Engineer: The target is a DUF433 domain-containing protein from Nitrospira sp., with this sequence: MTTATSHPYIVSSDNILHGTPIVAGTRTPVRAIAELWKFGVAPEEILVRLPQLTLAQVFDALSYYQDQRSAIDEDIARQRVSADQIHPRLR

The starting minibinder is: SNESKLSEKEAKKLFEKFLKQAKVEEEEFKKASPKEQQSDFNIEREYIIRNALQAGFEDEELLREFLKEVEKAKNLEELEEVIEKFRKKV

Backbone model:
């Protein structure tokens, strides 16, 4: 099931990446775009790295990120290689 | 911040993790159209670059060489070949 969001280019689908918000018509999760931007990659350069996107889609994903910051940050953290994946114990 | 750089042994485990992730994605990759395959590859390549940079390596030359070859990979098969090459190197 695909669920629209308040952002025209962002949807969720239970069958795509476990329902994480994606850019509609692609399989690109918002977390991938947000992570690049947080690392200091400008929106125009994000297009170079993820050329499947348009600039409008990038800005909409970043706008969505600002509205759903904690959820997307948690999604980013779940995808990161962490100390518990290399060192099994957490603090 | 990012003070805990990976030893050679830890870098090998990181490469093993990258290979495991890439193999898990192969199931979805095989089902995808060519356009979707290219998109999935772009996302996976950026994931690998981002995580290696964030982890850091005590052997900075190893990291630089790895990232240089990752950036040249054009598809998932080439990406896996690069990761396997570096896993075996350490």
């Amino acid at each position: 099931m695909t669920t629209a969001t308040s952002h025209p280019y962002i949807v969720s689908s239970d069958n795509i990446l476990h329902g994480t918000p994606i850019v509609a018509g692609t399989r690109t999760p918002v977390r991938a775009i947000a992570e690049l931007w947080k690392f200091g990659v400008a929106p125009e350069e994000i297009l170079v790295r993820l050329p499947q996107l348009t600039l409008a889609q990038v800005f909409d994903a970043l706008s969505y990120y600002q509205d759903q910051r904690s959820a997307i940050d948690e999604d980013i953290a779940r995808q990161r290689v962490s100390a518990d994946q290399i060192h099994p114990r957490l603090r | 911040s990012n003070e805990s750089k990976l030893s050679e042994k830890e870098a090998k485990k990181l490469f093993e993790k990258f290979l495991k992730q890439a193999k898990v994605e192969e199931e979805e990759f095989k089902k995808a159209s060519p356009k979707e395959q290219q998109s999935d590859f772009n996302i996976e390549r950026e994931y690998i670059i981002r995580n290696a940079l964030q982890a850091g390596f005590e052997d900075e030359e190893l990291l630089r060489e790895f990232l240089k070859e990752v950036e040249k990979a054009k598809n998932l098969e080439e990406l896996e070949e690069v990761i396997e090459k570096f896993r075996k190197k350490v």

Analyst: All structures and effects on binding here are computed predictions, not measurements.

Engineer: How does D40E+N51D fare against the starting design?

Analyst: It is predicted to fare worse. On the binder's second helix, D40 forms a salt bridge with the target's R27, and N51 hydrogen-bonds to the backbone of the target's V81. The candidate has no reliable docked position, and either mutation could be responsible.

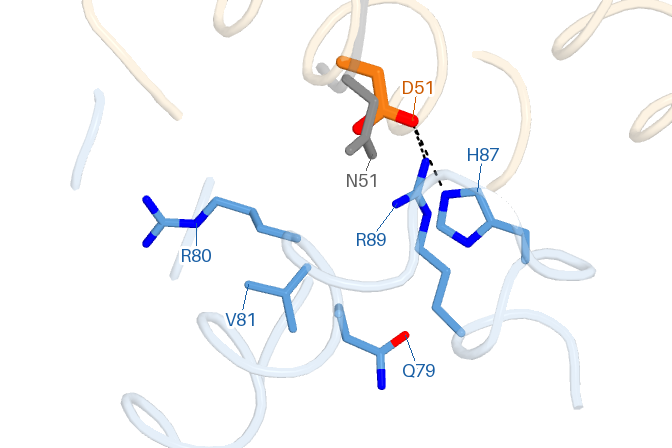
N51D near the target's Q79, R80 and V81, with the old side chain gray, the new one orange and target residues blue. Throughout, dashed lines are the polar contacts of just the one model drawn; the description keeps to bonds found in a majority of the models.

Engineer: True or false: E46Q would boost affinity.

Analyst: False; predicted affinity goes down. E46, on the second helix, forms a salt bridge with the target's R49. Glutamine keeps the size but drops the charge, and the binder no longer docks convincingly, which suggests that the pairing helps hold this arrangement.

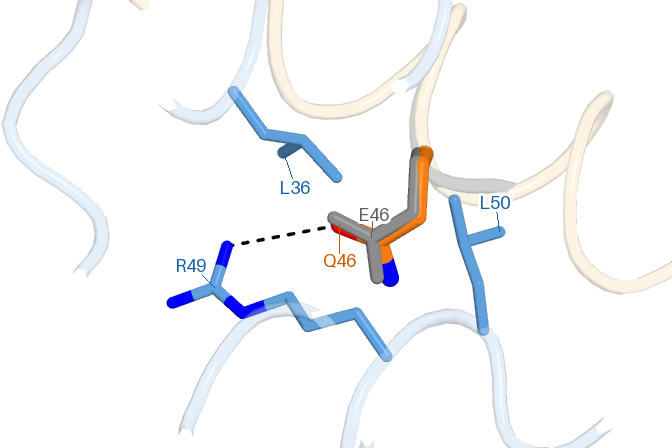
E46Q with the target's L36, R49 and L50.

Engineer: Is A32L likely to gain or lose affinity?

Analyst: It is predicted to gain, and becomes the template. The alanine, in a binder loop, has no lasting contact with the target. Leucine reaches the target's R27, probably resting against the nonpolar stretch of that long side chain.

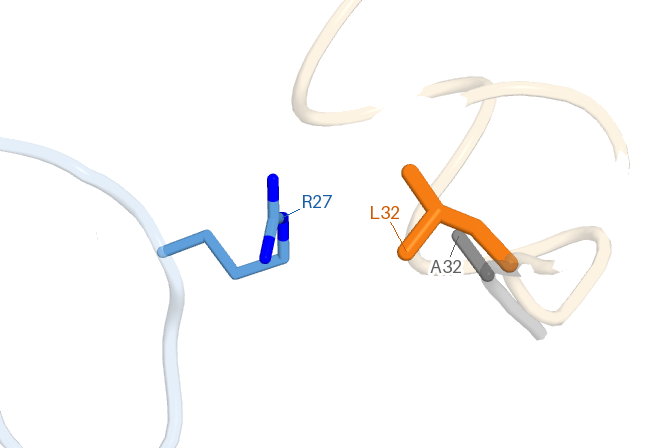
A32L with the target's R27.

Engineer: Is S39E+Q54R likely to strengthen binding?

Analyst: Yes, by the prediction, so both mutations enter the template. On the second helix, S39 contacts only the target's Q52, whereas glutamate also reaches the target's T26 and hydrogen-bonds to the backbone of R27. Q54 only grazes the target's E35 and R80; arginine forms a salt bridge with E35 but sits near the like charge of R80. This candidate alone cannot apportion the credit.

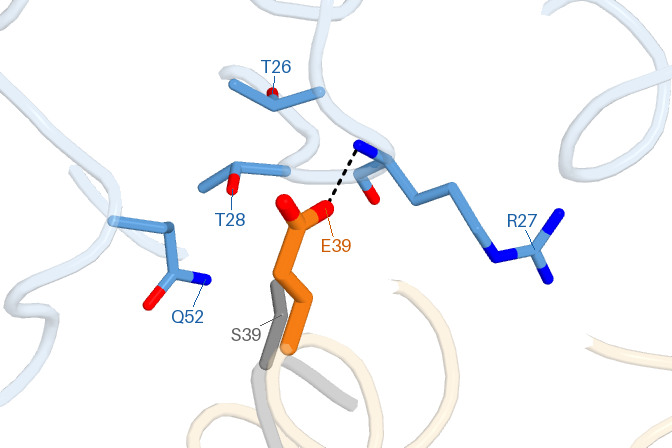
S39E with the target's T26, R27, T28 and Q52.

Engineer: How does E39R compare with the template?

Analyst: It is predicted to fare far worse, with no dependable pose. Glutamate fits against the target's T26 and the backbone of R27. Arginine is longer, cannot accept a hydrogen bond through its side chain, and would probably bring positive charge too near R27.

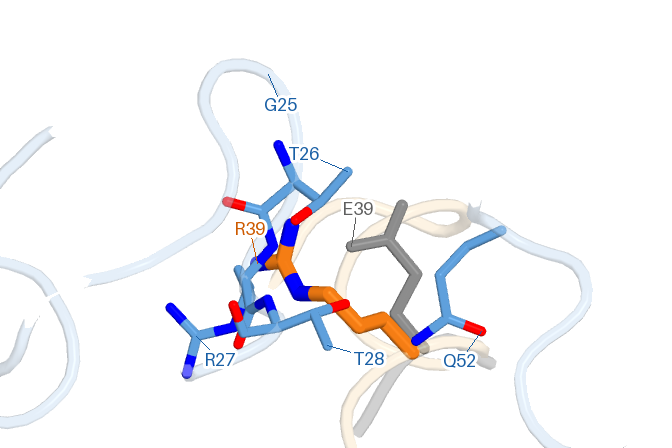
E39R, overlaid on the template's pose, with the target's T26, R27 and Q52.

Engineer: True or false: E46K would raise affinity.

Analyst: False; predicted affinity falls sharply, and no convincing complex emerges. Reversing the charge likely turns attraction to the target's R49 into repulsion, which fits a larger setback than with neutral glutamine.

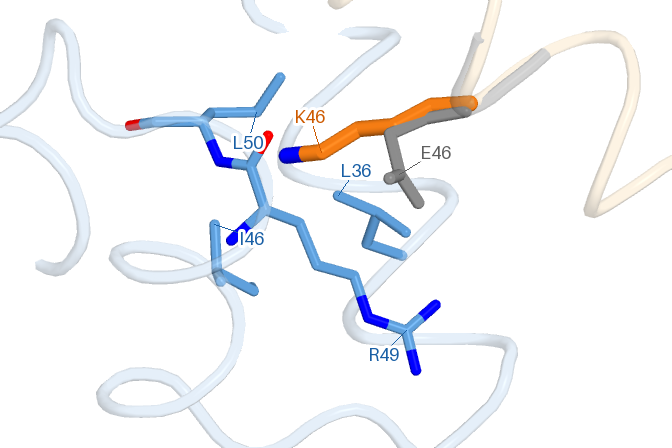
E46K, overlaid on the template's pose, with the target's L36, R49 and L50.

Engineer: Would E36R gain or lose affinity?

Analyst: It is expected to lose. E36, on the second helix, lies against the target's R27. Arginine keeps that contact and adds a hydrogen bond to the backbone of the target's G25, but placing two positive charges together may cost more than the bond returns.

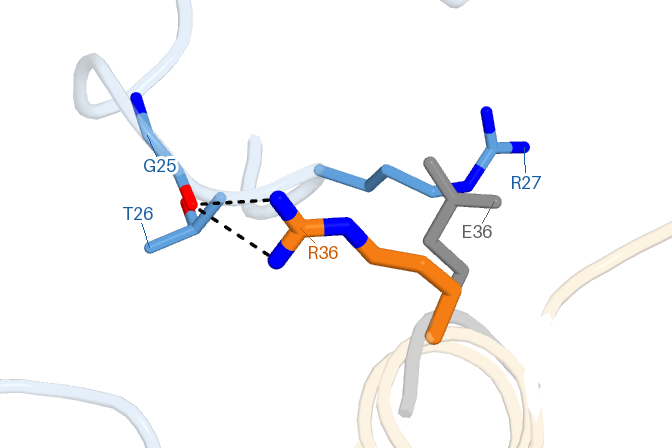
E36R with the target's G25, T26 and R27.

Engineer: Is Y47N likely to strengthen binding?

Analyst: No, it is predicted to be neutral, and the template stays. Y47, on the second helix, rests on the target's Q79, while asparagine only brushes the target's E35. The binder's I43 picks up the target's A32, and its R54 loses the salt bridge. The ring seems dispensable here.

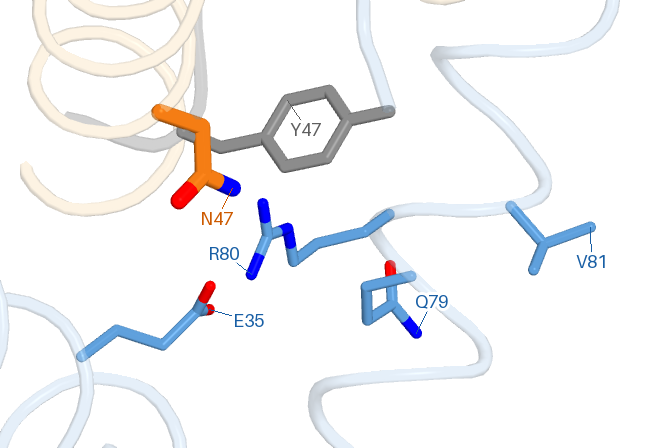
Y47N with the target's E35, Q79, R80 and V81.

Engineer: How does E39T+Y47N fare?

Analyst: It is predicted to fare worse. Threonine still touches the target's Q52 but loses T26 and the hydrogen bond to the R27 backbone, and the binder's D40 no longer lies against R27. N47 again gives up the target's Q79. Since Y47N alone is neutral, the shorter side chain at 39 is the likely cause.

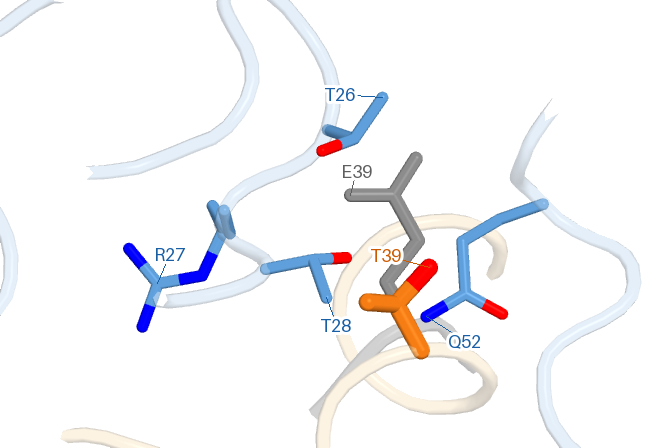
E39T with the target's T26, R27, T28 and Q52.

Engineer: True or false: R54N would boost affinity.

Analyst: False; predicted affinity stays level, so R54 remains. Asparagine gives up the salt bridge with the target's E35 but also relieves the like-charge encounter with R80, and the two may cancel. That points to S39E as the main source of the earlier paired gain.

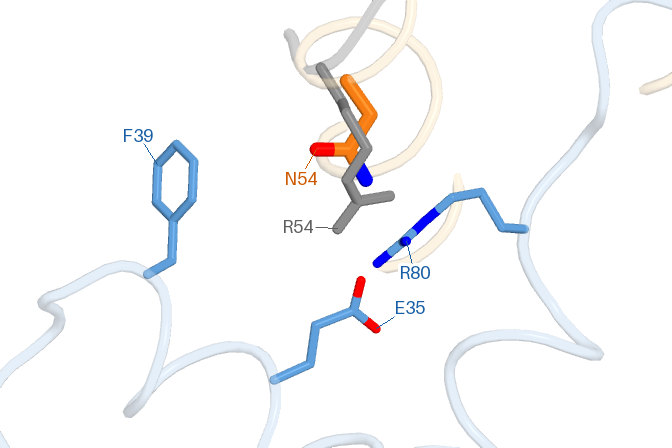
R54N with the target's E35, F39 and R80.

Engineer: Is E46D likely to gain or lose affinity?

Analyst: It is predicted to lose a great deal. Aspartate keeps the salt bridge with the target's R49 and adds contact with L36, but the binder's R45 loses its hydrogen bond to the R49 backbone. The shorter acid may strain the local fit, though the contacts hardly explain so large a drop.

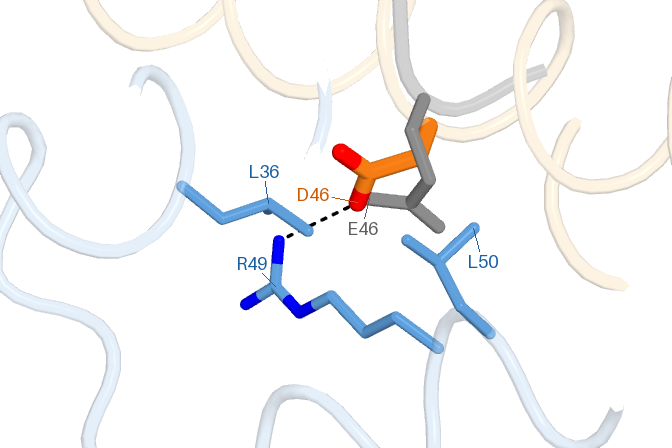
E46D with the target's L36, R49 and L50.

Engineer: Is E46D+L53E likely to strengthen binding?

Analyst: No, the prediction is that it weakens it. D46 again pairs with the target's R49, and the binder's R45 again loses its hydrogen bond. Further along the helix, E53 touches the target's F39 as leucine does, while the binder's R50 loses that ring. The drop is smaller than with E46D alone, for no evident reason.

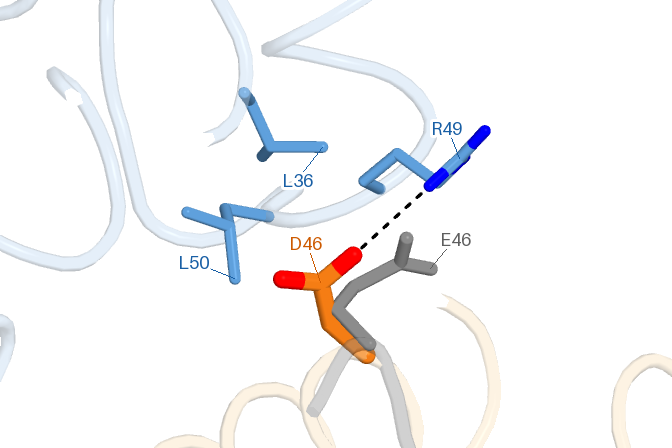
E46D with the target's L36, R49 and L50.

Engineer: How does I43W compare with the template?

Analyst: It is predicted to fare worse. I43, on the second helix, touches the target's T28. Tryptophan also reaches the target's L17, P29 and A32 and hydrogen-bonds to the R27 backbone, but the binder's R45 loses its bond to the target's R49. The bulky ring may disturb how the helix sits, despite touching more.

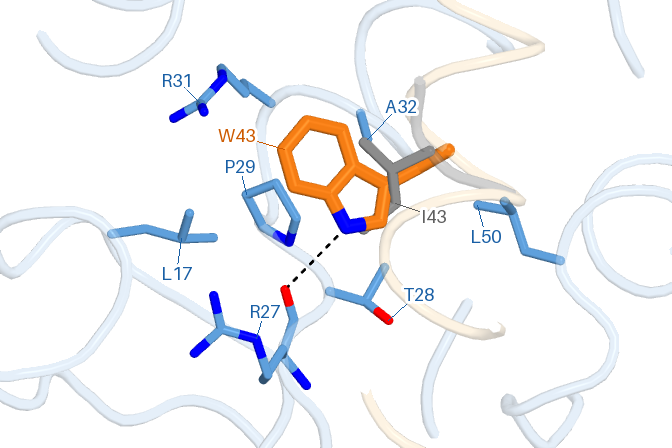
I43W with the target's L17, R27, T28, P29 and A32.

Engineer: True or false: I43V+R50L would raise affinity.

Analyst: True, predicted affinity goes up, and this becomes the template. Valine trades the target's T28 for P29 and A32. On the same helix, leucine loses R50's salt bridge with the target's E35 but still lies against E35, L36 and F39. Compact nonpolar side chains plausibly suit this largely hydrophobic patch, although neither mutation is tested alone.

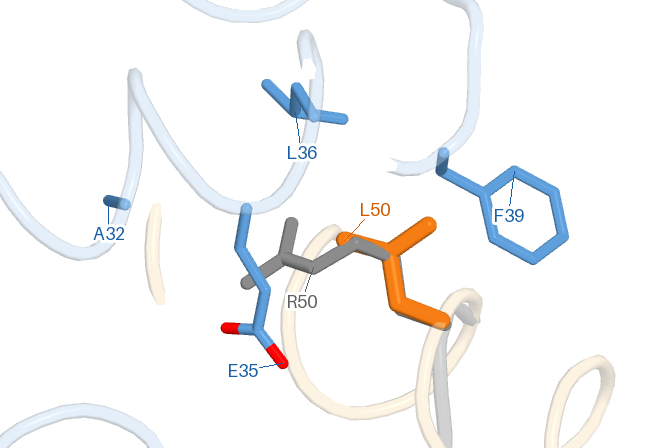
R50L with the target's A32, E35, L36 and F39.

Engineer: Would S4G+E46A gain or lose affinity?

Analyst: Likely neither; predicted affinity holds, and the template is unchanged. Loop position 4 merely grazes the target, at H87 before and R89 after. A46 keeps the target's L36 but loses R49. The pose shifts, and the binder's E71 pairs with R49 instead. That substitute may explain why alanine is tolerated here when other replacements for E46 fare badly in earlier templates.

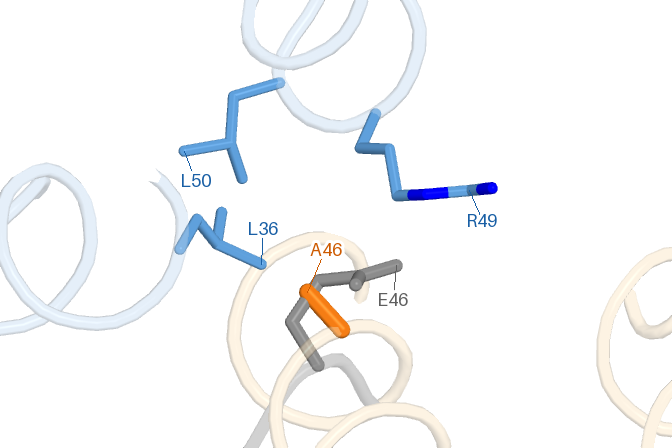
E46A with the target's L36, R49 and L50.

Engineer: Is L14F likely to strengthen binding?

Analyst: Yes, it is predicted to, and it joins the template. L14, on the first helix, touches the target's V81 and I86, yet phenylalanine makes no lasting target contact. The pose shifts: the binder's F18 meets the target's V81, its Q21 meets the target's R89, and its E44 forms a salt bridge with R89. The benefit appears indirect, perhaps through altered packing within the binder.

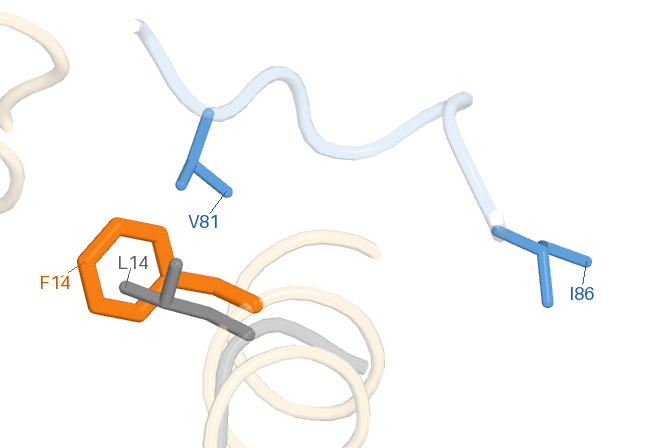
L14F with the target's V81 and I86.

Engineer: How does N42F+I48V fare?

Analyst: It is predicted to fare about equally, so neither is kept. On the second helix, N42 hydrogen-bonds to the target's Q52, while phenylalanine rests on P51, possibly a fair exchange. Position 48 has no lasting target contact either way. The binder's E39 also loses its backbone bond to Q52, and E44 its salt bridge, without evident cost.

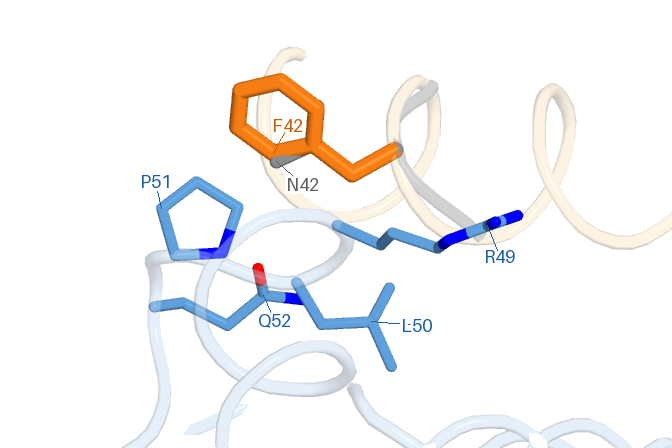
N42F with the target's R49, L50, P51 and Q52.

Engineer: True or false: K17L would boost affinity.

Analyst: False; predicted affinity stays level, and K17 stays. This first-helix lysine touches the target's V81 and Q85 and hydrogen-bonds to the backbone of S82 and Q85. Leucine keeps only the contact with Q85, and the binder's Q21 and E44 lose the target's R89. New contacts from the binder's L6 and E10 to the target's I86 and H87 may compensate.

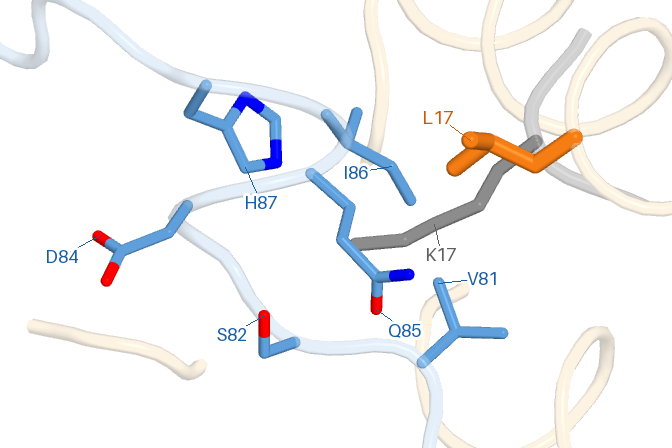
K17L with the target's V81, S82, Q85 and I86.

Engineer: Is D40V+L53F likely to gain or lose affinity?

Analyst: It is predicted to lose heavily. Valine gives up D40's salt bridge and scarcely reaches the target's R27, while F53 contacts the target's F39 as leucine does. The pose shifts, undoing the contacts gained with L14F. The lost charge pair is a plausible cause, but the larger ring could contribute.

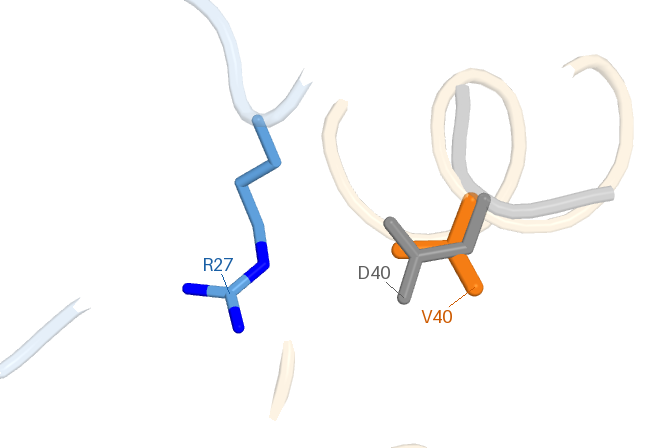
D40V with the target's R27.

Engineer: Which design comes out best overall?

Analyst: The template carrying L14F+A32L+S39E+I43V+R50L+Q54R. It is predicted to bind far better than the start, with a confidently modelled interface. Its sequence is: SNESKLSEKEAKKFFEKFLKQAKVEEEEFKKLSPKEQQEDFNVEREYIILNALRAGFEDEELLREFLKEVEKAKNLEELEEVIEKFRKKV

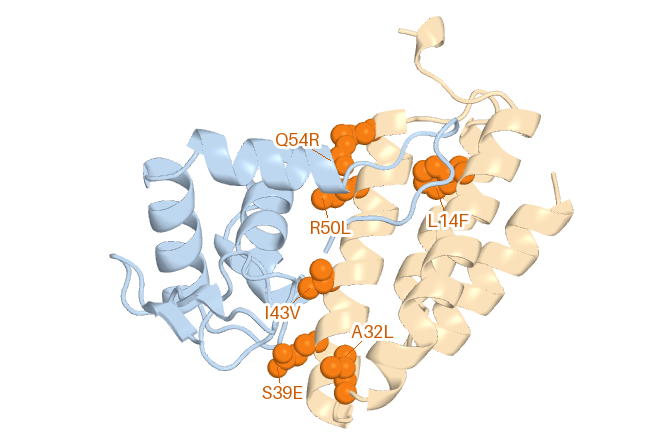
The whole final complex, with the target pale blue, the binder pale orange and side chains that differ from the start as orange spheres.

Engineer: What does this target want from a binder?

Analyst: The predictions favor a second helix that offers acids to the target's arginines and compact nonpolar groups to the surface between them. Around the target's R27, they favor binder L32 for packing, E39 for reaching the backbone, and E36 and D40 for negative charge, though D40 is never changed alone. Against the target's R49 they favor E46; the one tolerated replacement comes with another glutamate taking over. Binder V43 and L50, supported as a pair, cover the target's P29, L36 and F39, with L53 alongside.

The target's C-terminal loop meets the binder's K17, F18, Q21 and N51, and its R89 and R91 pair with binder E25 and E44. Those contacts look more interchangeable, and F14 seems to help indirectly. Binder positions 42, 47 and 54 also tolerate the changes tried.

The predictions argue against positive charge at binder positions 36, 39 and 46, threonine at 39, aspartate or glutamine at 46, and tryptophan at 43, where extra contacts still give a poorer modelled result.